The binder covers an exposed strand of MJ0978, an uncharacterized protein from Methanocaldococcus jannaschii, together with the helices and loops beside it. In the starting design, the binder's first strand pairs with that target strand through backbone hydrogen bonds, while its second strand, loops and three helices meet the surrounding surface.

Target sequence: MGEIILNIRELNLKGEVYRVVNGYAKVKFEEFGVAENMIKYKFISPWIALNEKNYLEYKELDEDGKKELLEKILVGNILSMSKYLDYTVEEKLKAGLLEYEDFVVKYKGNKFIGFWGEFLVNFNIPNYLGIGRKVSKGFGSVIRVEE

Starting binder: HSKKKRLPQLTLNKFDKDGNEVQINLGPIALINLDDLKEKLKDHGISDKDIDIVVEFVKSAKQMSDEQLEKLGKFLDEQAKEVRRERQ

Co-folded model of the target and the binder:
């Protein structure tokens, strides 16, 4: 236990991690889970919300239907991430898209519909955490918007 | 009523050759996929040798308790202050 801390400190003091990236590193604890109040977020990388099956459904919906579908997908994405993190969601999640737009995203020779925008949800999401598809590739990252 | 969970998140900050700071957000330590990490670091121009060092750091961090990670975070914050001061 003390050896692990000393080893990391020694690497930093000798500049190992510092020299690896020519900079520094940070570890920050951020809250994750159901919130009492609605919290505002914005996407800072394209949200890949749709899959091959609901893509066709999305295209056929009017604007109100599209918004409702995306809000359901947003809740689903949060529930899926919670399950992956072994966190039990014990309250109903409420989500609302505020400002959003869709656009075509190209990734490794394939085209996807990506989304920009802001949303509200009664859930604490750590900054830079991704939701939706291809999050390990940097898609769907969000940041909290403070009021 | 609702339970709270805290997630330790890792970021790397590097300086390019012009001295501009670039932030690389790696996300919650528990969720870092090592192969995706390597690819992301390569995309930022980090050498294979340095990538291996960061990967070993992440492996070690994945084994730390929250208490150990909080101490690590405070230590890293102090190192960050020193690095920024040296760059001024």
């Amino acid at each position: 236990m003390g050896e692990i801390i000393l080893n990391i400190r020694e690497l930093n003091l000798k500049g190992e991690v510092y020299r690896v990236v020519n900079g520094y590193a940070k570890v920050k604890f951020e809250e994750f889970g159901v919130a009492e109040n609605m919290i505002k977020y914005k996407f800072i990388s394209p949200w890949i919300a749709l899959n091959e099956k609901n893509y066709l459904e999305y295209k056929e919906l009017d604007e109100d239907g599209k918004k409702e579908l995306l809000e359901k997908i947003l809740v689903g994405n949060i529930l899926s991430m919670s399950k992956y993190l072994d966190y039990t969601v014990e309250e109903k999640l409420k989500a609302g898209l505020l400002e959003y737009e869709d656009f075509v995203v190209k990734y490794k020779g394939n085209k996807f519909i990506g989304f920009w925008g802001e949303f509200l949800v009664n859930f604490n999401i750590p900054n830079y955490l991704g939701i939706g598809r291809k999050v390990s590739k940097g898609f769907g990252s969000v940041i909290r918007v403070e009021e | 009523h609702s339970k709270k969970k805290r997630l330790p998140q890792l970021t790397l900050n590097k300086f390019d050759k012009d001295g501009n700071e670039v932030q690389i957000n790696l996300g919650p330590i528990a969720l870092i996929n090592l192969d995706d990490l390597k690819e992301k670091l390569k995309d930022h121009g980090i050498s294979d040798k340095d990538i291996d060092i960061v990967v070993e750091f992440v492996k070690s961090a994945k084994q730390m308790s929250d208490e150990q990670l909080e101490k690590l975070g405070k230590f890293l914050d102090e190192q960050a202050k020193e690095v920024r001061r040296e760059r001024q």

All structures and effects described here are predictions from a model, and none has been checked in the laboratory. Each round mutates the incumbent, the best binder so far, and mutations always refer to the binder.

## Round 1: L7F, F57A, Q79L

Binder L7 pairs with the backbone of target E30 and rests against target F32 and P126, binder F57 meets target I8 and V17, and binder Q79 has no lasting contact. What do L7F, F57A and Q79L do together?

Predicted affinity falls steeply, and the starting design remains the incumbent. The mutant cannot be placed reliably on the target. Crowding at position 7 and lost hydrophobic surface at 57 are both plausible causes.

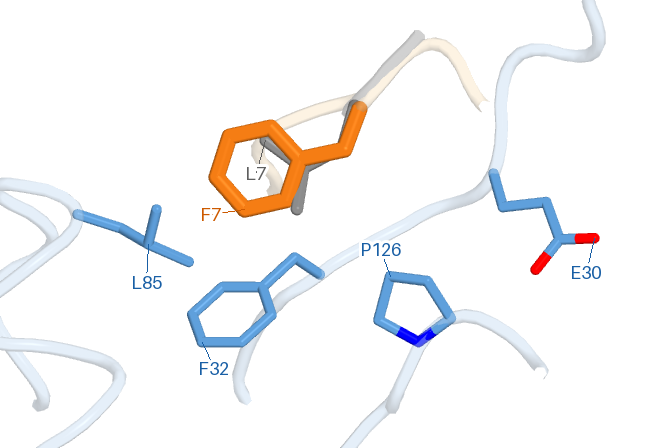
L7F, with the old side chain in gray, the new one in orange, and target E30, F32, L85 and P126 in blue. These views use one predicted model apiece and draw its polar contacts as dashes; the text follows the consensus of the predictions, so the two can differ.

## Round 2: Q68E

Q68, in the binder's third helix, has no consistent target partner. How does Q68E fare?

The predicted effect is positive, and Q68E is carried forward. The glutamate finds no consistent partner either, and binder Q9 loses touch with target P126, so the contacts do not explain the gain.

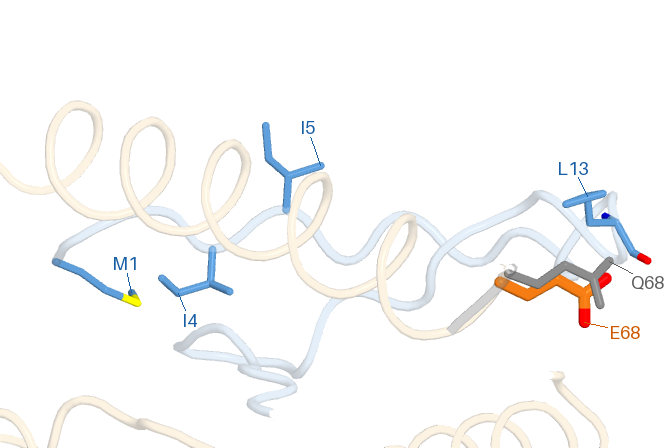
Q68E with target M1, I4, I5 and L13.

## Round 3: F15W, D36F, D66N

First-strand F15 bonds to the backbone of target N22 and covers target G23 and Y24. First-helix D36 hydrogen-bonds to target S136 and forms a salt bridge with target K137, while third-helix D66 meets target F29. What follows from F15W, D36F and D66N?

Predicted affinity rises slightly, and all three join the incumbent. W15 still covers target G23 and Y24, without the backbone bond, F36 lies against target K137 and G138, and N66 stays on target F29. Added aromatic surface may outweigh the lost polar bonds, though no single mutation can be credited.

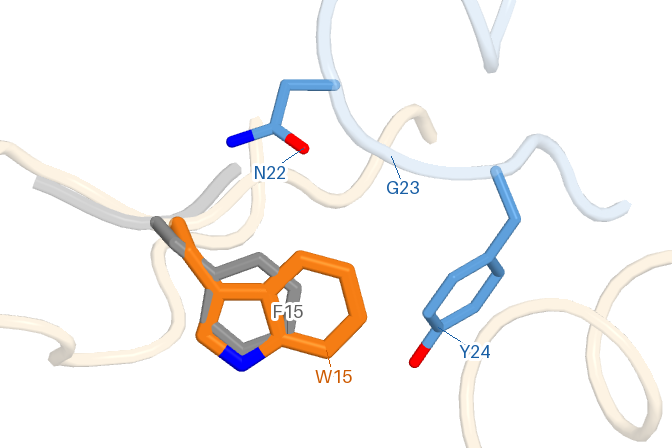
F15W with target N22, G23 and Y24.

## Round 4: L7I, K14W

On the binder's first strand, L7 contacts target E30, F32 and P126, while K14 grazes target V21, N22 and G23. What is the effect of L7I with K14W?

Predicted affinity holds about level, and neither is kept. I7 reproduces the leucine's contacts. W14 reaches target I8, V20 and N22 through Y24, but binder K4, K5 and Q9 lose some packing, which may offset that gain.

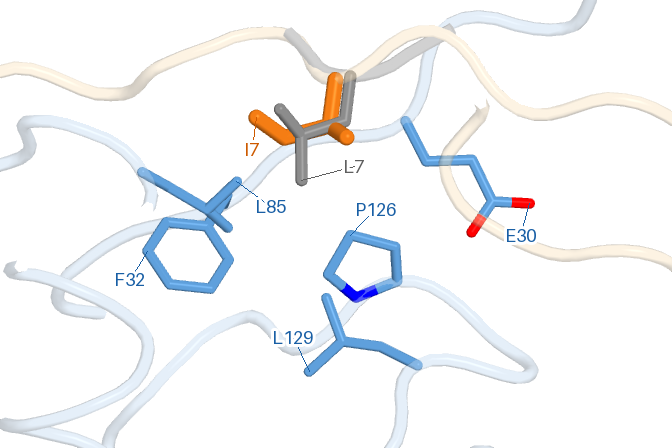
L7I with target E30, F32, L85, P126 and L129.

## Round 5: K4G, L72V

K4, in the binder's opening loop, forms a salt bridge with target E31, and third-helix L72 brushes target V27. Where do K4G and L72V lead?

The predicted effect is slightly positive, so both are retained. G4 hydrogen-bonds to target E31 through its backbone, and V72 makes no regular contact. The salt bridge appears dispensable, but the source of the gain is unclear.

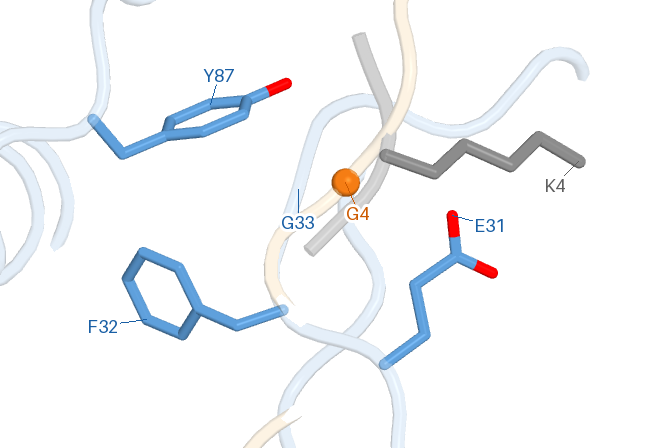
K4G with target E31, F32, G33 and Y87.

## Round 6: E68W

Binder E68 now lightly touches target E3 and I4. What happens with E68W?

Predicted affinity falls, and E68 stays. The tryptophan settles against target E3 and N7, while binder L7 loses target P126 and binder Q9 loses its bond to target N127. A bulky ring at this peripheral site may disturb the fit of the first strand.

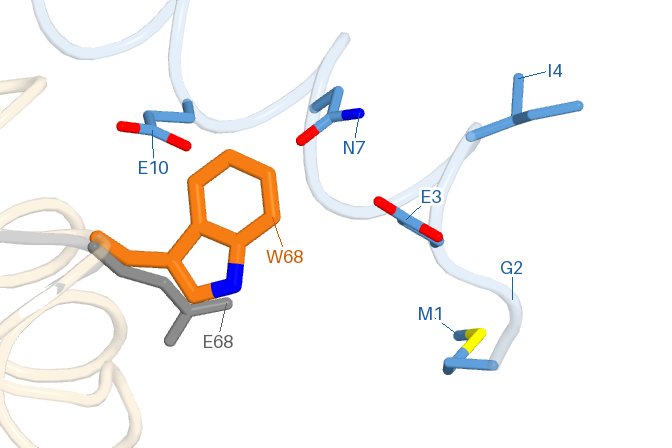
E68W with target E3, I4, N7 and their neighbours.

## Round 7: K14H, N33D, S60N

Binder K14 skims target V21 through G23, loop residue N33 meets target S136, and second-helix S60 has no stable partner. How does the design respond to K14H, N33D and S60N?

The predicted effect is roughly neutral, leaving the incumbent in place. H14 remains marginal, D33 adds a salt bridge to target K137, and N60 hydrogen-bonds to target Y18. Such polar bonds may only repay the cost of displacing water.

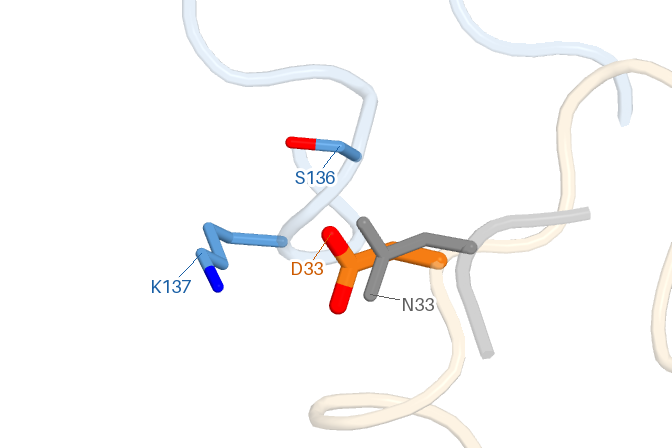
N33D with target S136 and K137.

## Round 8: L7I, W15F

Binder L7 contacts target E30, F32 and P126, and binder W15 covers target G23 and Y24. What comes of combining L7I with the reversion W15F?

There is little change in predicted affinity, and neither is adopted. I7 preserves the contacts, while F15 bonds to the backbone of target V21 and N22 and leaves target Y24. Both positions seem to tolerate a chemically similar side chain.

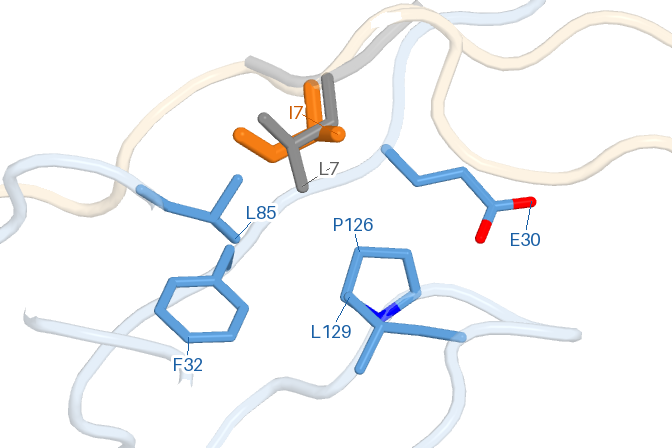
L7I with target E30, F32, L85, P126 and L129.

## Round 9: P8L, N66W, Q79L

Binder P8, in the first strand, and binder N66 both lean on target F29, while third-helix Q79 now touches and hydrogen-bonds to target Y18. How do P8L, N66W and Q79L perform?

The predicted effect is strongly negative, and the set is discarded. L8 and W66 still meet target F29, and L79 meets target Y18 without the hydrogen bond. Binder E70 loses target F29, suggesting that larger side chains crowd that ring. Q79L also appears in round 1, so it may share the blame.

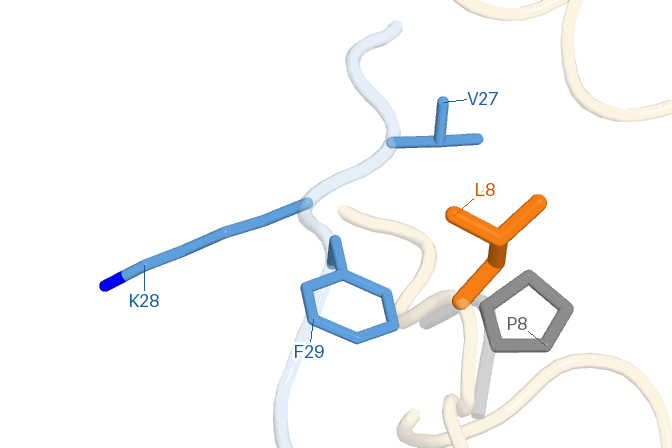
P8L with target V27, K28 and F29.

## Round 10: K3M, W15N, F36N

In the binder, loop residue K3 grazes target Y87, W15 covers target G23 and Y24, and F36 rests on target K137 and G138. What do K3M, W15N and F36N bring?

Predicted affinity falls sharply, so the incumbent stands. M3 contacts target V34 and Y87. N15 hydrogen-bonds to target N22 but gives up the ring's packing, and N36 hardly reaches its target loop. Losing aromatic surface is the likely cost, although the mutations are not separated.

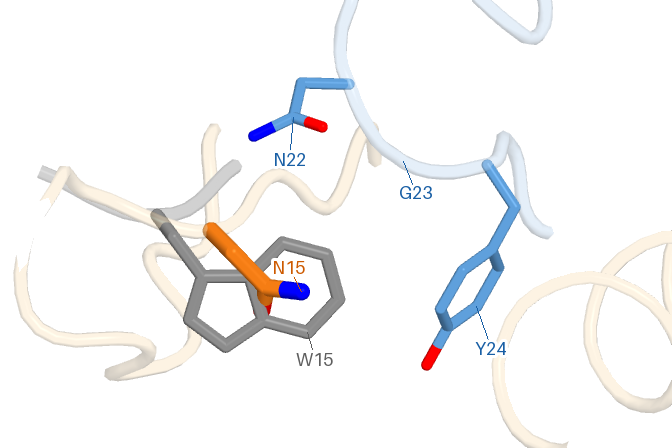
W15N with target N22, G23 and Y24.

## Round 11: K14H

Binder K14 makes only glancing contact with target V21, N22 and G23. What does K14H do alone?

Predicted affinity is essentially unchanged, and the lysine stays. The histidine just brushes target N22 and G23, so probably neither side chain contributes much.

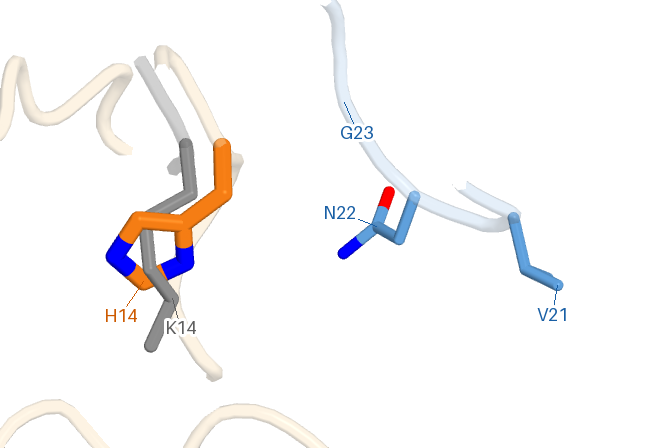
K14H with target V21, N22 and G23.

## Round 12: L12V, I46V, I53S

The binder's first-strand L12 meets target A25, its loop residue I46 meets target V21, and its second-helix I53 meets target V17 and V20. What results from L12V, I46V and I53S?

The predicted effect is close to neutral, and none is kept. V12 retains only faint contact, V46 disengages, and S53 hydrogen-bonds to the backbone of target R19. The binder shifts and brings its K49 against target V21, a rearrangement that may compensate for the smaller side chains.

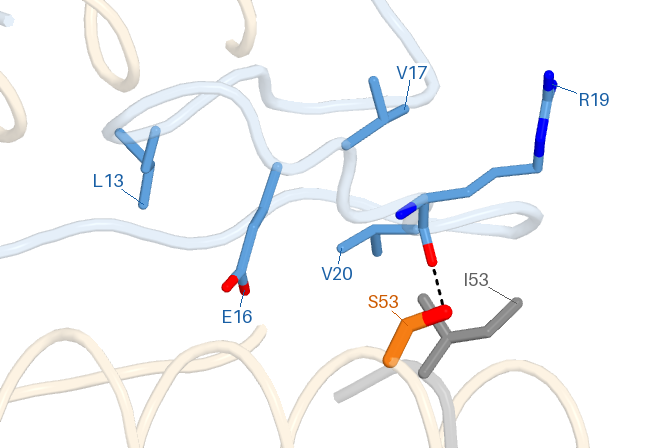
I53S with target L13, E16, V17, R19 and V20.

## Round 13: K71V, R84M

In the binder's third helix, K71 lies against target I4, and R84 both touches and hydrogen-bonds to target Y24. How do K71V and R84M compare with the incumbent?

Predicted affinity stays about the same, and the incumbent is retained. V71 meets target I4 and I8, and M84 stays on target Y24 without the hydrogen bond. A long, flexible side chain against the tyrosine may be enough.

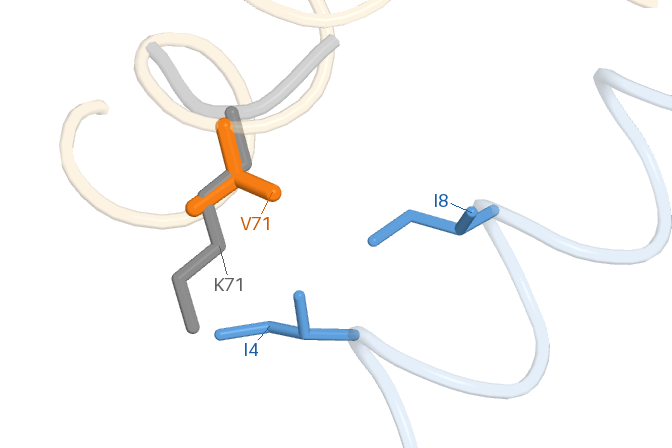
K71V with target I4 and I8.

## Round 14: L7P, G27M

Binder L7 pairs with target E30 beside target F32 and P126, and second-strand G27 skims target N127 and Y128. What is the outcome of L7P with G27M?

A large fall in predicted affinity rules the pair out. P7 keeps target F32 but loses the backbone bond and target P126, M27 meets target V135, and the binder moves. Proline has no amide hydrogen to donate and probably disrupts strand pairing, though the added bulk at 27 could also contribute.

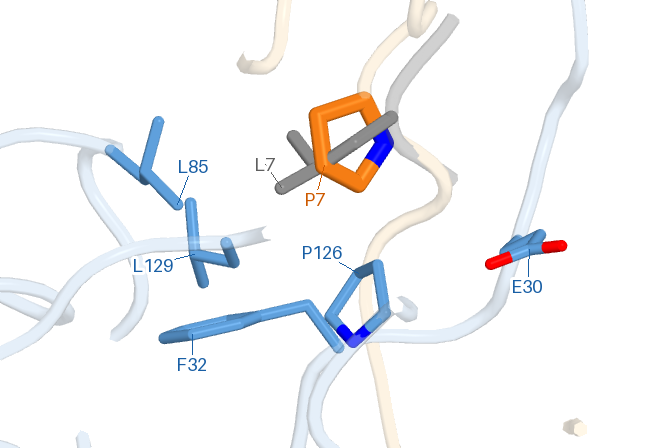
L7P with target E30, F32, L85, P126 and L129.

## Round 15: K14E, D77W, R84Y

Binder K14 grazes target V21 through G23. In the third helix, D77 forms a salt bridge with target K26 and R84 bonds to target Y24. What happens under K14E, D77W and R84Y?

The predicted effect is heavily negative, and all three are dropped. The binder changes position, with E14 still marginal, W77 on target N7 and Y84 scarcely reaching target R9. The helix has probably lost its hold on the target strand, but the individual contributions are unknown.

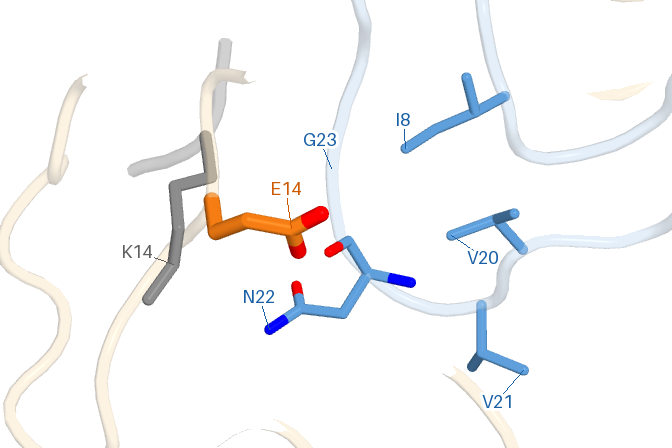
K14E with target I8, V20, V21, N22 and G23.

## Round 16: K14H, A30V, N33D

Binder K14 brushes target V21 through G23, while in a binder loop A30 lacks a regular partner and N33 meets target S136. What do K14H, A30V and N33D yield?

Predicted affinity rises a little, making this the incumbent. H14 and D33 keep their predecessors' contacts, and V30 lightly touches target Y84 and L85. Since K14H and N33D belong to the neutral set of round 7, valine's extra hydrophobic surface is a plausible cause, but it is never tried alone.

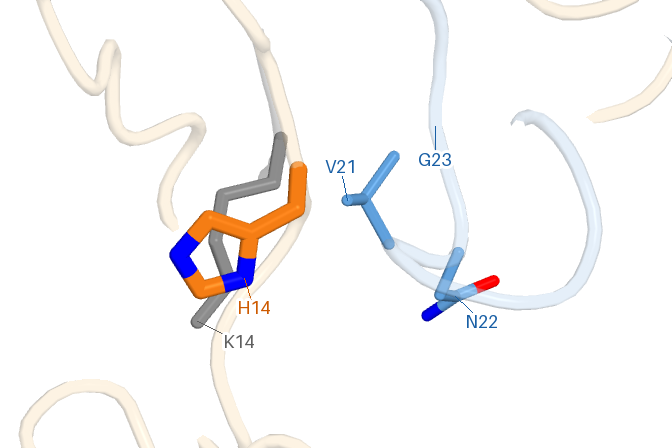
K14H with target V21, N22 and G23.

## Round 17: S60N

S60, in the binder's second helix, has no persistent target contact. What does S60N do by itself?

The predicted effect is negligible, and the serine remains. N60 touches target I4, whereas in round 7 it meets target Y18, suggesting that it has no well-defined partner.

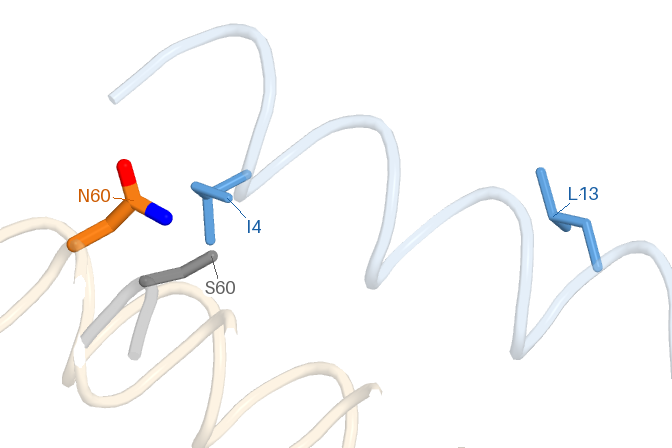
S60N with target I4 and L13.

## The final design

The best design comes from round 16 and carries K4G, K14H, F15W, A30V, N33D, D36F, D66N, Q68E and L72V. Its predicted affinity is far above that of the start, and its interface is modelled with confidence.

Final binder: HSKGKRLPQLTLNHWDKDGNEVQINLGPIVLIDLDFLKEKLKDHGISDKDIDIVVEFVKSAKQMSNEELEKVGKFLDEQAKEVRRERQ

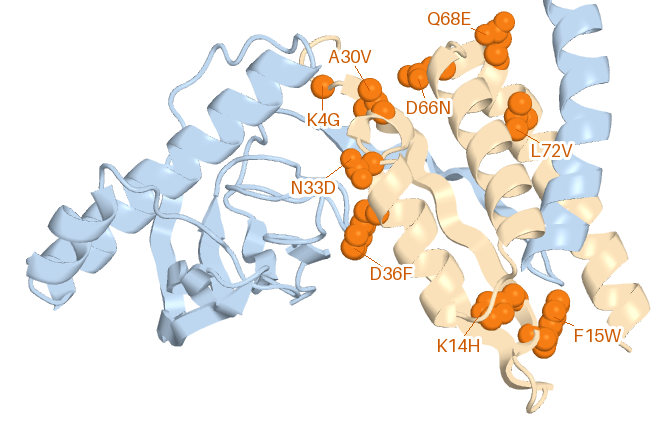
The final complex, with the target in pale blue, the binder in pale orange and side chains that differ from the start as orange spheres.

## What this target wants

The predictions favor a binder strand whose positions 5, 7, 9, 11, 13 and 15 pair with the target backbone from F32 back to N22. Binder position 7 suits leucine or isoleucine against target F32 and P126, and position 15 suits tryptophan or phenylalanine beside target G23.

Around that strand, the favored designs keep compact side chains at binder 8 and 66 against target F29, leucine at 31 against target M81, Y84 and L129, and phenylalanine at 36 and 57 against target K137 and V17, respectively. The third helix offers aspartate at 77 to target K26 and a long side chain at 84, arginine or methionine, to target Y24. Glutamate is preferred at binder 68, for reasons the contacts leave open.

The predictions disfavor tryptophan at binder 68. On the less certain evidence of combined mutations, they also argue against proline at 7, extra bulk around target F29, small replacements for the binder's interface aromatics, and large rings at binder 77 and 84.